# Shaping a minibinder against an Acidimicrobiales ester cyclase

Target, an ester cyclase from Acidimicrobiales (possibly one domain of it): MSSNDSDKIRLVEEHYQSFWHGNLDDFDQQLSPDFVDESAPPGARQGPLGVKEWAAVARSVFSPMAVTIDDAMVADNVVVVHARWRGRQVVEFMGRQPADGDITFGGIVVWQFGDDGRIARRTAFFDPQTAMKVVPA

Starting binder, 69 residues: MARVEFEKVRTRETIEEFLEIAEDILDSLLALLDGLDGEDDDDVDFLKRIARKAEKLIRRLKRLLGRRR

Predicted starting complex, target first:
């Protein structure tokens, strides 16, 4: 793995940290102005502003939340990660009530970098074996 | 040279793991879509789009493995 490849993985890690710590202005340097989330639900705003809007919502529903990258690979301008989320749902979301305990979920996320060195595209796939589950106390 | 070979083996093992996960995700998406057959709404269209992208990812991973197509 080249040092350029490690830099891309680090940027993805930094984006997750900015997201869940609420440092949303960091997105302007991490994401390309024409950023696209291919996995965004219908009606979601695209671009860095859309990610800031989603991050504000997600952080109000899930607090705290931690992201672990279990494995990653780089091919050209693409970083593919296997990631897990663990945290607490604190308000109702999409018909799901908060549970008594941590929740966890995970999957594969494909990150594509643009020529400017910023993240240009994201596509997320949730792992059906780790669909949102309550971690026993 | 040994370091280069180790990284290639690790990368192959990682690709195989990602392929297995991606195939499981696609199977789950297709099962969900089968249960929604005949419905015409934005959520169904979204799931179909994600399933097609998962199929693309799977083909790319197989290609990286030196692939049986």
């Amino acid at each position: 793995m080249s040092s350029n490849d490690s830099d891309k993985i680090r940027l993805v890690e930094e984006h997750y940290q900015s997201f869940w710590h609420g440092n949303l202005d960091d997105f302007d340097q991490q994401l390309s102005p024409d950023f696209v989330d291919e996995s965004a639900p219908p009606g979601a705003r695209q671009g860095p502003l859309g990610v800031k809007e989603w991050a504000a919502v997600a952080r109000s529903v899930f607090s705290p939340m931690a992201v672990t990258i279990d494995d990653a690979m780089v091919a050209d301008n693409v970083v593919v990660v296997h990631a897990r989320w663990r945290g607490r749902q604190v308000v109702e979301f999409m018909g799901r009530q908060p549970a008594d305990g941590d929740i966890t979920f995970g999957g594969i996320v494909v990150w594509q970098f643009g020529d400017d060195g910023r993240i240009a595209r994201r596509t997320a796939f949730f792992d059906p074996q780790t669909a949102m589950k309550v971690v026993p106390a | 040279m040994a370091r280069v070979e180790f990284e290639k083996v690790r990368t192959r093992e990682t690709i195989e793991e990602f392929l297995e996960i991606a195939e499981d995700i696609l199977d789950s998406l297709l099962a969900l879509l089968d249960g929604l057959d005949g419905e015409d709404d934005d959520d169904v269209d979204f799931l179909k789009r994600i399933a097609r992208k998962a199929e693309k990812l799977i083909r790319r991973l197989k290609r990286l493995l030196g692939r049986r197509r």

The site lay across the target's strands, where M73, V80, I108, V110 and F125 offered a hydrophobic surface. Around it were the target's acidic D71, its loop from E38 to P42, and its helix beginning at P128. The binder met this surface with helices 2 and 3.

All structures here were modelled, and every verdict on binding came from computation rather than experiment. Each mutant was built on the best design so far and compared with it. Residues belong to the binder unless identified as the target's.

## The rim of the site

S28K put a long, positive side chain in place of a helix 2 serine that rested against target P128. It was predicted to weaken binding and was dropped. The mutant could not be placed reliably on the target, so its contacts were unknown, but lysine may have been too bulky beside the proline.

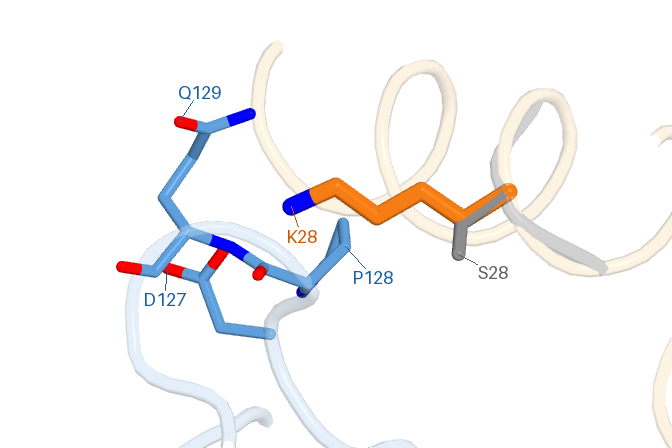
S28K laid onto the earlier pose near target D127, P128 and Q129, with the old side chain gray, the new one orange and target residues blue. These views use one predicted model apiece and draw its polar contacts as dashes; the text goes by what most predictions agree on, which may be fewer bonds.

F46Y added a hydroxyl to a helix 3 ring lying along target S39, A40, P41 and P42. The mutation was expected to help, and this became the best design so far. Y46 kept those contacts and formed a hydrogen bond to the backbone of target S39. Loops often leave backbone groups available, which probably suited a ring with a polar tip.

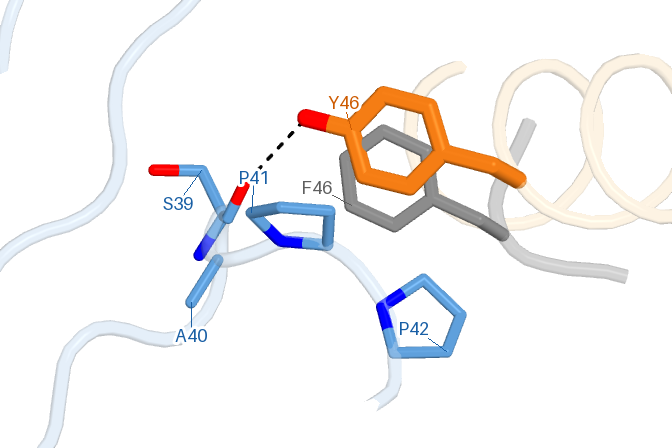
F46Y beside target S39, A40, P41 and P42.

## The face over the strands

L57N+L61A changed two leucines on helix 3: L57 touched target I108 and F125, while L61 grazed target M73. Predicted binding weakened greatly, and both leucines stayed. No dependable pose emerged. A polar asparagine would be costly to bury against hydrophobic residues, although the shortening at position 61 could also have contributed.

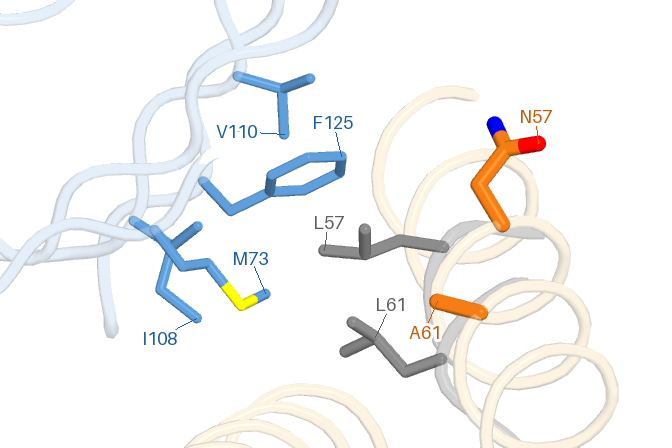
L57N+L61A laid onto the earlier pose, with target M73, I108, V110 and F125.

In E7R+F18M, the original E7 on helix 1 only brushed target M1, whereas F18 on helix 2 sat among target D71, A72, M73, V80, V81, H82 and I108. The pair was expected to hurt badly and was discarded. Its placement was uncertain. Flexible methionine may have filled the space less well than a flat ring, but the charge reversal at position 7 was not tested separately.

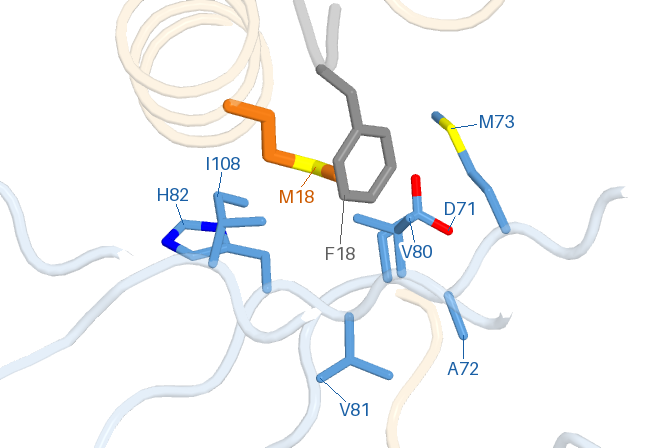
F18M among target D71, A72, M73, V80, V81, H82 and I108.

I15T+F18V replaced the same ring along with I15, which lightly touched target M73. This mutant was predicted to weaken binding sharply and was set aside. The model gave no trustworthy arrangement. Valine has less reach than phenylalanine and threonine is more polar than isoleucine, so both plausibly reduced hydrophobic coverage.

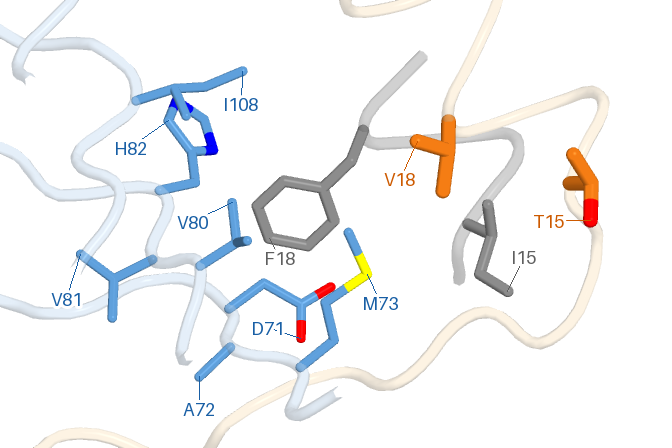
I15T+F18V laid onto the earlier pose, with target residues including M73, V80, H82 and I108.

F18V+R49K paired that valine with a change to R49 on helix 3, which hydrogen-bonded to the backbone of target E38 and A40. It too was expected to hurt greatly and was not kept. New contacts could not be assigned, though lysine offers fewer hydrogen-bond donors than arginine. Every mutant lacking F18 had fared poorly, suggesting that the ring mattered, but each carried a second mutation.

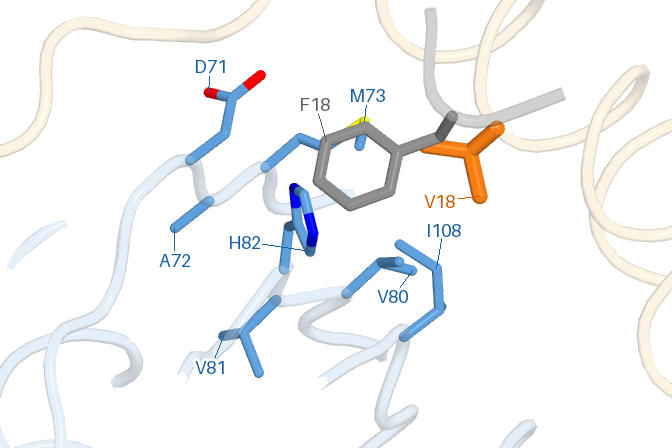
F18V with target residues including D71, M73, V80, H82 and I108.

## Along helices 2 and 3

E17M+Y46S removed a negative charge near target D71 and the ring that lay along, and hydrogen-bonded to, the target's S39 loop. Binding was predicted to weaken, so neither mutation was retained. With no reliable pose, one could only infer that losing the ring outweighed any relief from charge repulsion. Serine has a hydroxyl but little of tyrosine's reach.

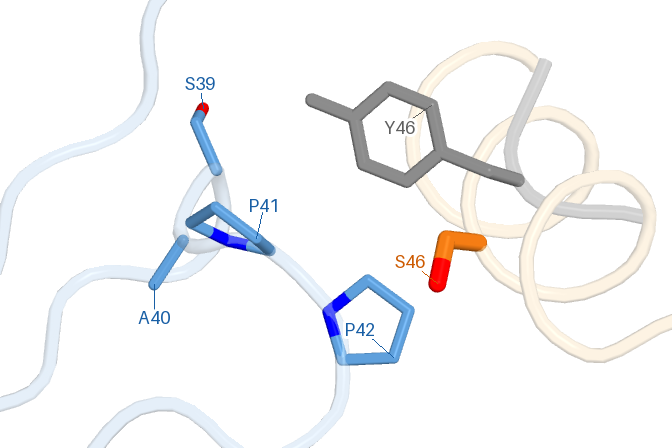
Y46S beside target S39, A40, P41 and P42.

L61W enlarged a side chain that made only glancing contact with target M73. The change was expected to hurt severely, and leucine remained. The binder's position became uncertain, perhaps because tryptophan did not fit. A light contact does not necessarily mean there is room to spare.

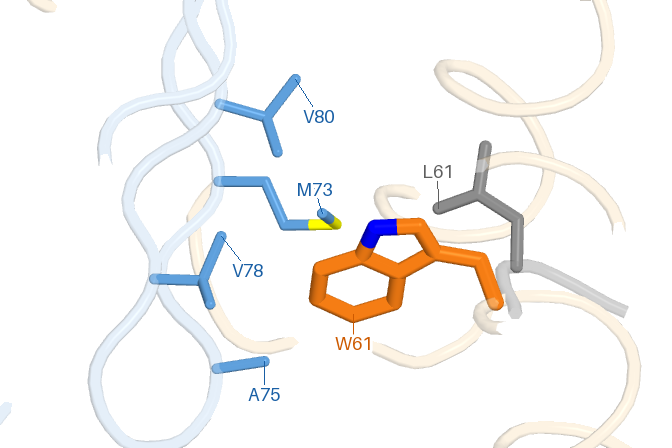
L61W near target M73, A75, V78 and V80.

L32N altered a helix 2 leucine that had no consistent contact with the target. It was predicted to weaken binding greatly and was rejected. No clear pose resulted, and the contacts did not explain the loss. Asparagine favors helices less than leucine does, so the binder's own fold may have suffered.

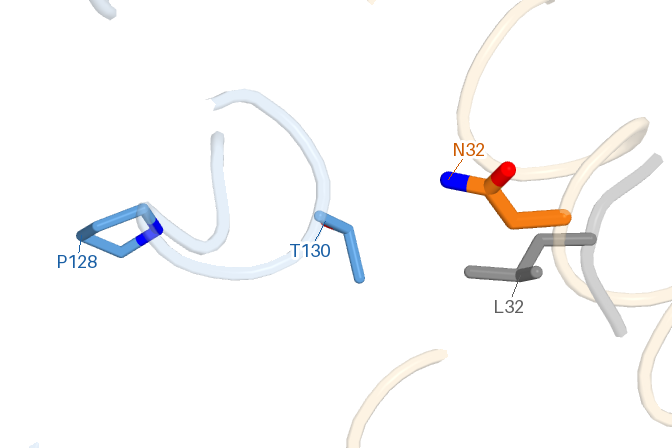
L32N near target P128 and T130.

I25T+R49E changed I25, which lay against target G107 and F125, and R49, the partner of the target backbone at E38 and A40. Together they were expected to hurt a great deal, and neither was carried forward. The complex could not be modelled with confidence. Threonine offers less hydrophobic surface, while glutamate cannot donate arginine's hydrogen bonds and might repel target E38. Either could have been responsible.

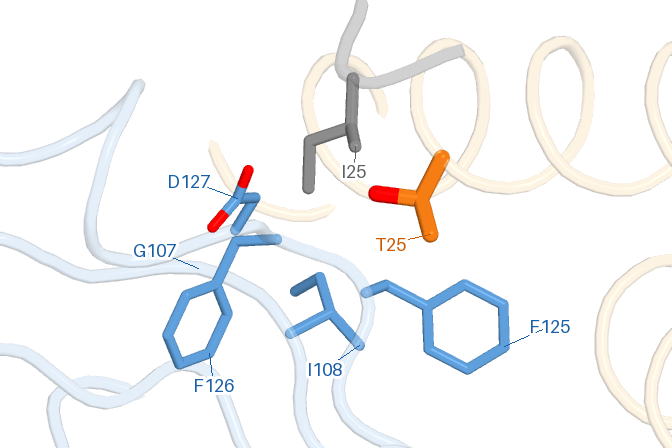
I25T with target G107, I108, F125, F126 and D127.

L19I+A54I combined a change at L19, which made no lasting target contact, with one at A54, which touched target F125. The pair was predicted to strengthen binding and became the best design so far. I19 still had no steady partner, I54 lay against target F125, and L61 settled more firmly on target M73. A larger side chain at position 54 may have fitted the aromatic ring better, though I19 could have acted through the fold.

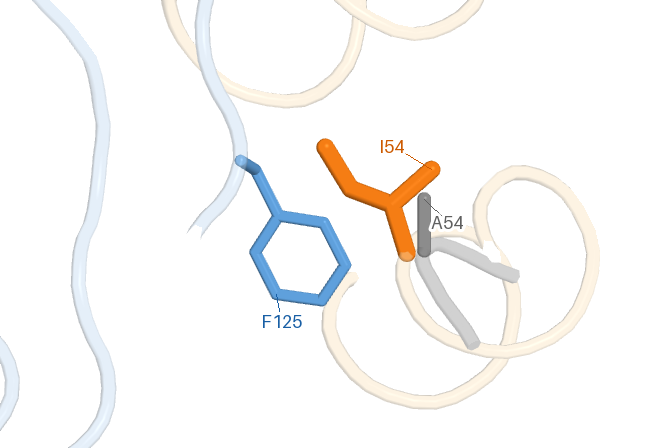
A54I against target F125.

## The S39 loop and the D71 edge

Y46F removed the hydroxyl from a tyrosine that now touched target S39, P41 and P42 and bonded to the backbone of that serine. The reversal was expected to hurt, so tyrosine stayed. F46 still covered the loop but lacked the hydrogen bond. R49 also lost its bond to the backbone of target E38, and L57 its contact with target V110. Having been favored in both directions, the hydroxyl seemed to help seat helix 3.

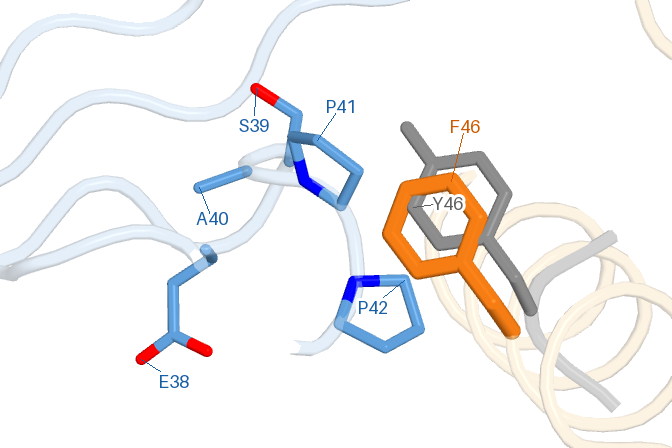
Y46F beside the target loop from E38 to P42.

T14R lengthened a helix 2 residue that skimmed target D71, A72 and M73. The prediction was a large weakening of binding, and the mutant was dropped. It had no convincing pose. Arginine might have seemed a natural partner for target D71, but perhaps this version of the binder could not accommodate it.

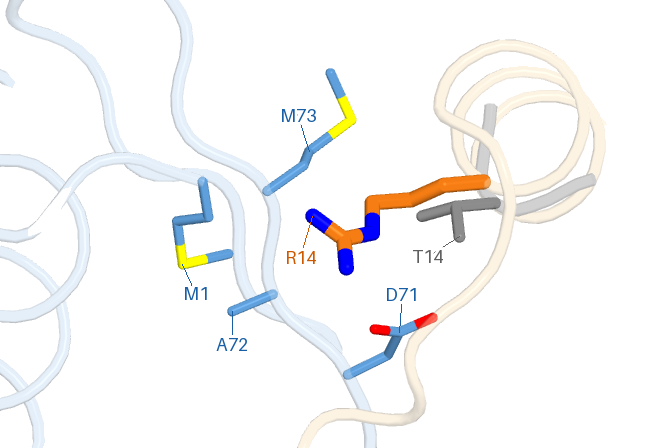
T14R near target M1, D71, A72 and M73.

V9I added one carbon to a loop residue without a regular target partner. Predicted binding was essentially unchanged, and valine was kept. I9 reached target M1, but a contact with the tip of a chain, which is often mobile, probably offered little.

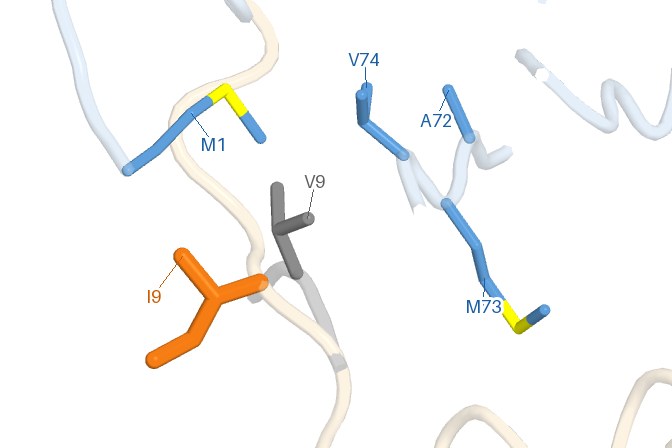
V9I near target M1, A72, M73 and V74.

## Around target F125 and P128

I50M+K53L changed neighbors on helix 3. I50 touched target S39 and F125, while K53 leaned on target E38 and F125 and formed a salt bridge with that glutamate. The mutant was expected to help and became the best design so far. M50 and L53 kept the same partners, without the salt bridge. Exposed charge pairs often contribute little because water competes for them, so better hydrophobic contact may have repaid the loss. Neither mutation was tested alone.

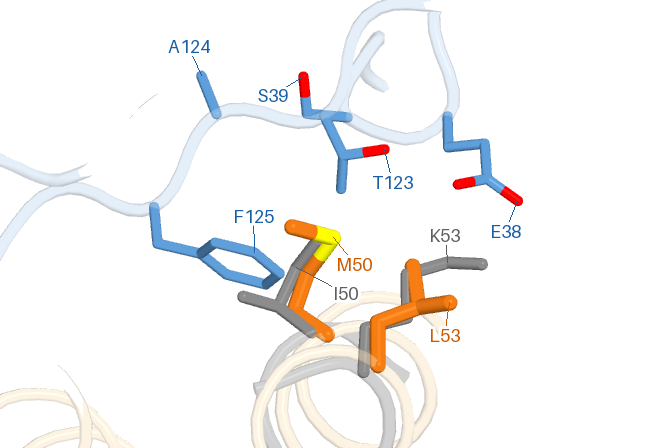
I50M+K53L with target E38, S39, T123, A124 and F125.

T14R+I21L+L29Y spanned helix 2. T14 lightly touched target D71, A72 and M73, I21 met target H82 and I108, and L29 had no stable target contact. The combination was predicted to strengthen binding, and all three mutations entered the best design so far.

The pose shifted. R14 lay against target D71 and M73, forming a salt bridge with the aspartate and a hydrogen bond to the backbone of target A72. L21 kept its predecessor's partners, while Y29 touched target P128 and hydrogen-bonded to the backbone of target F126. I25 gained contact with target I108, and S28 lost a hydrogen bond to target D127. Since T14R alone had been expected to hurt badly, its effect apparently depended on context. Its companions, or the intervening I50M+K53L, may have allowed a pose with room for arginine.

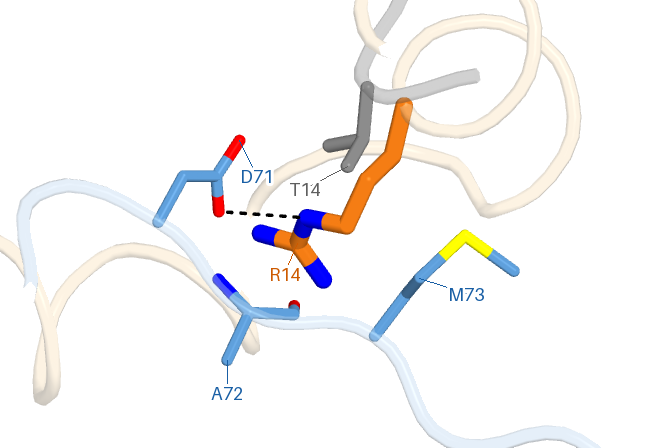
T14R with target D71, A72 and M73.

S28G+L47Y removed a serine side chain that touched target P128 and hydrogen-bonded to target Q129, and replaced L47, which had no persistent target contact. It was expected neither to help nor to hurt and was not adopted. G28 only brushed those target residues, and Y47 found no steady partner. Y29 gained contact with target F125 but lost its bond to target F126. These changes may have balanced out, and position 28 seemed to tolerate a small residue better than the earlier lysine.

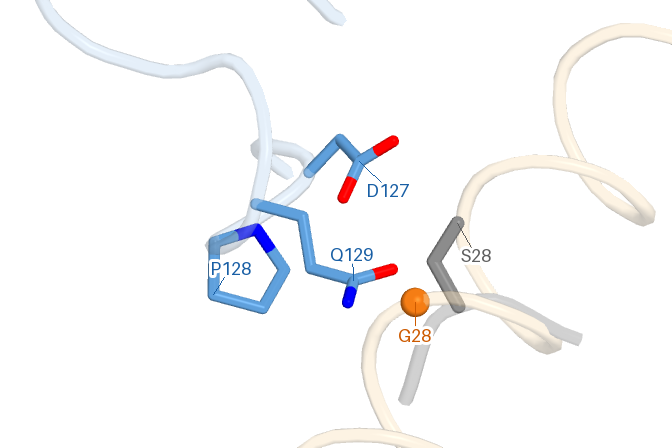
S28G near target D127, P128 and Q129.

## The whole interface

The best design overall carried T14R+L19I+I21L+L29Y+F46Y+I50M+K53L+A54I. It was predicted to bind far more strongly than the starting design, and its interface was modelled with confidence.

Final binder: MARVEFEKVRTRERIEEFIELAEDILDSYLALLDGLDGEDDDDVDYLKRMARLIEKLIRRLKRLLGRRR

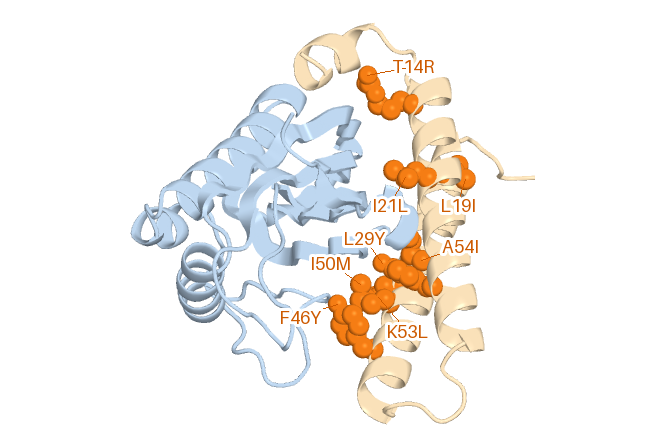
The final complex, with the target pale blue, the binder pale orange and side chains that differ from the start as orange spheres.

The predictions favored a hydrophobic center over the target's strands. On helix 2, that meant aromatic F18 among target M73, V80, H82 and I108, supported by aliphatic L21 and I25. On helix 3, it meant nonpolar M50, L53, I54 and L57 around target F125. Most of this evidence came from combined mutations.

At the rim, they favored side chains able to hydrogen-bond to the target's backbone: most clearly tyrosine at 46, along with arginine at 49 and tyrosine at 29. Arginine at 14 suited target D71 only in the company of other changes.

The changes to avoid, by these predictions, were losing the rings at 18 and 46, placing polar residues at 25, 32 or 57, replacing R49, and introducing lysine at 28 or tryptophan at 61.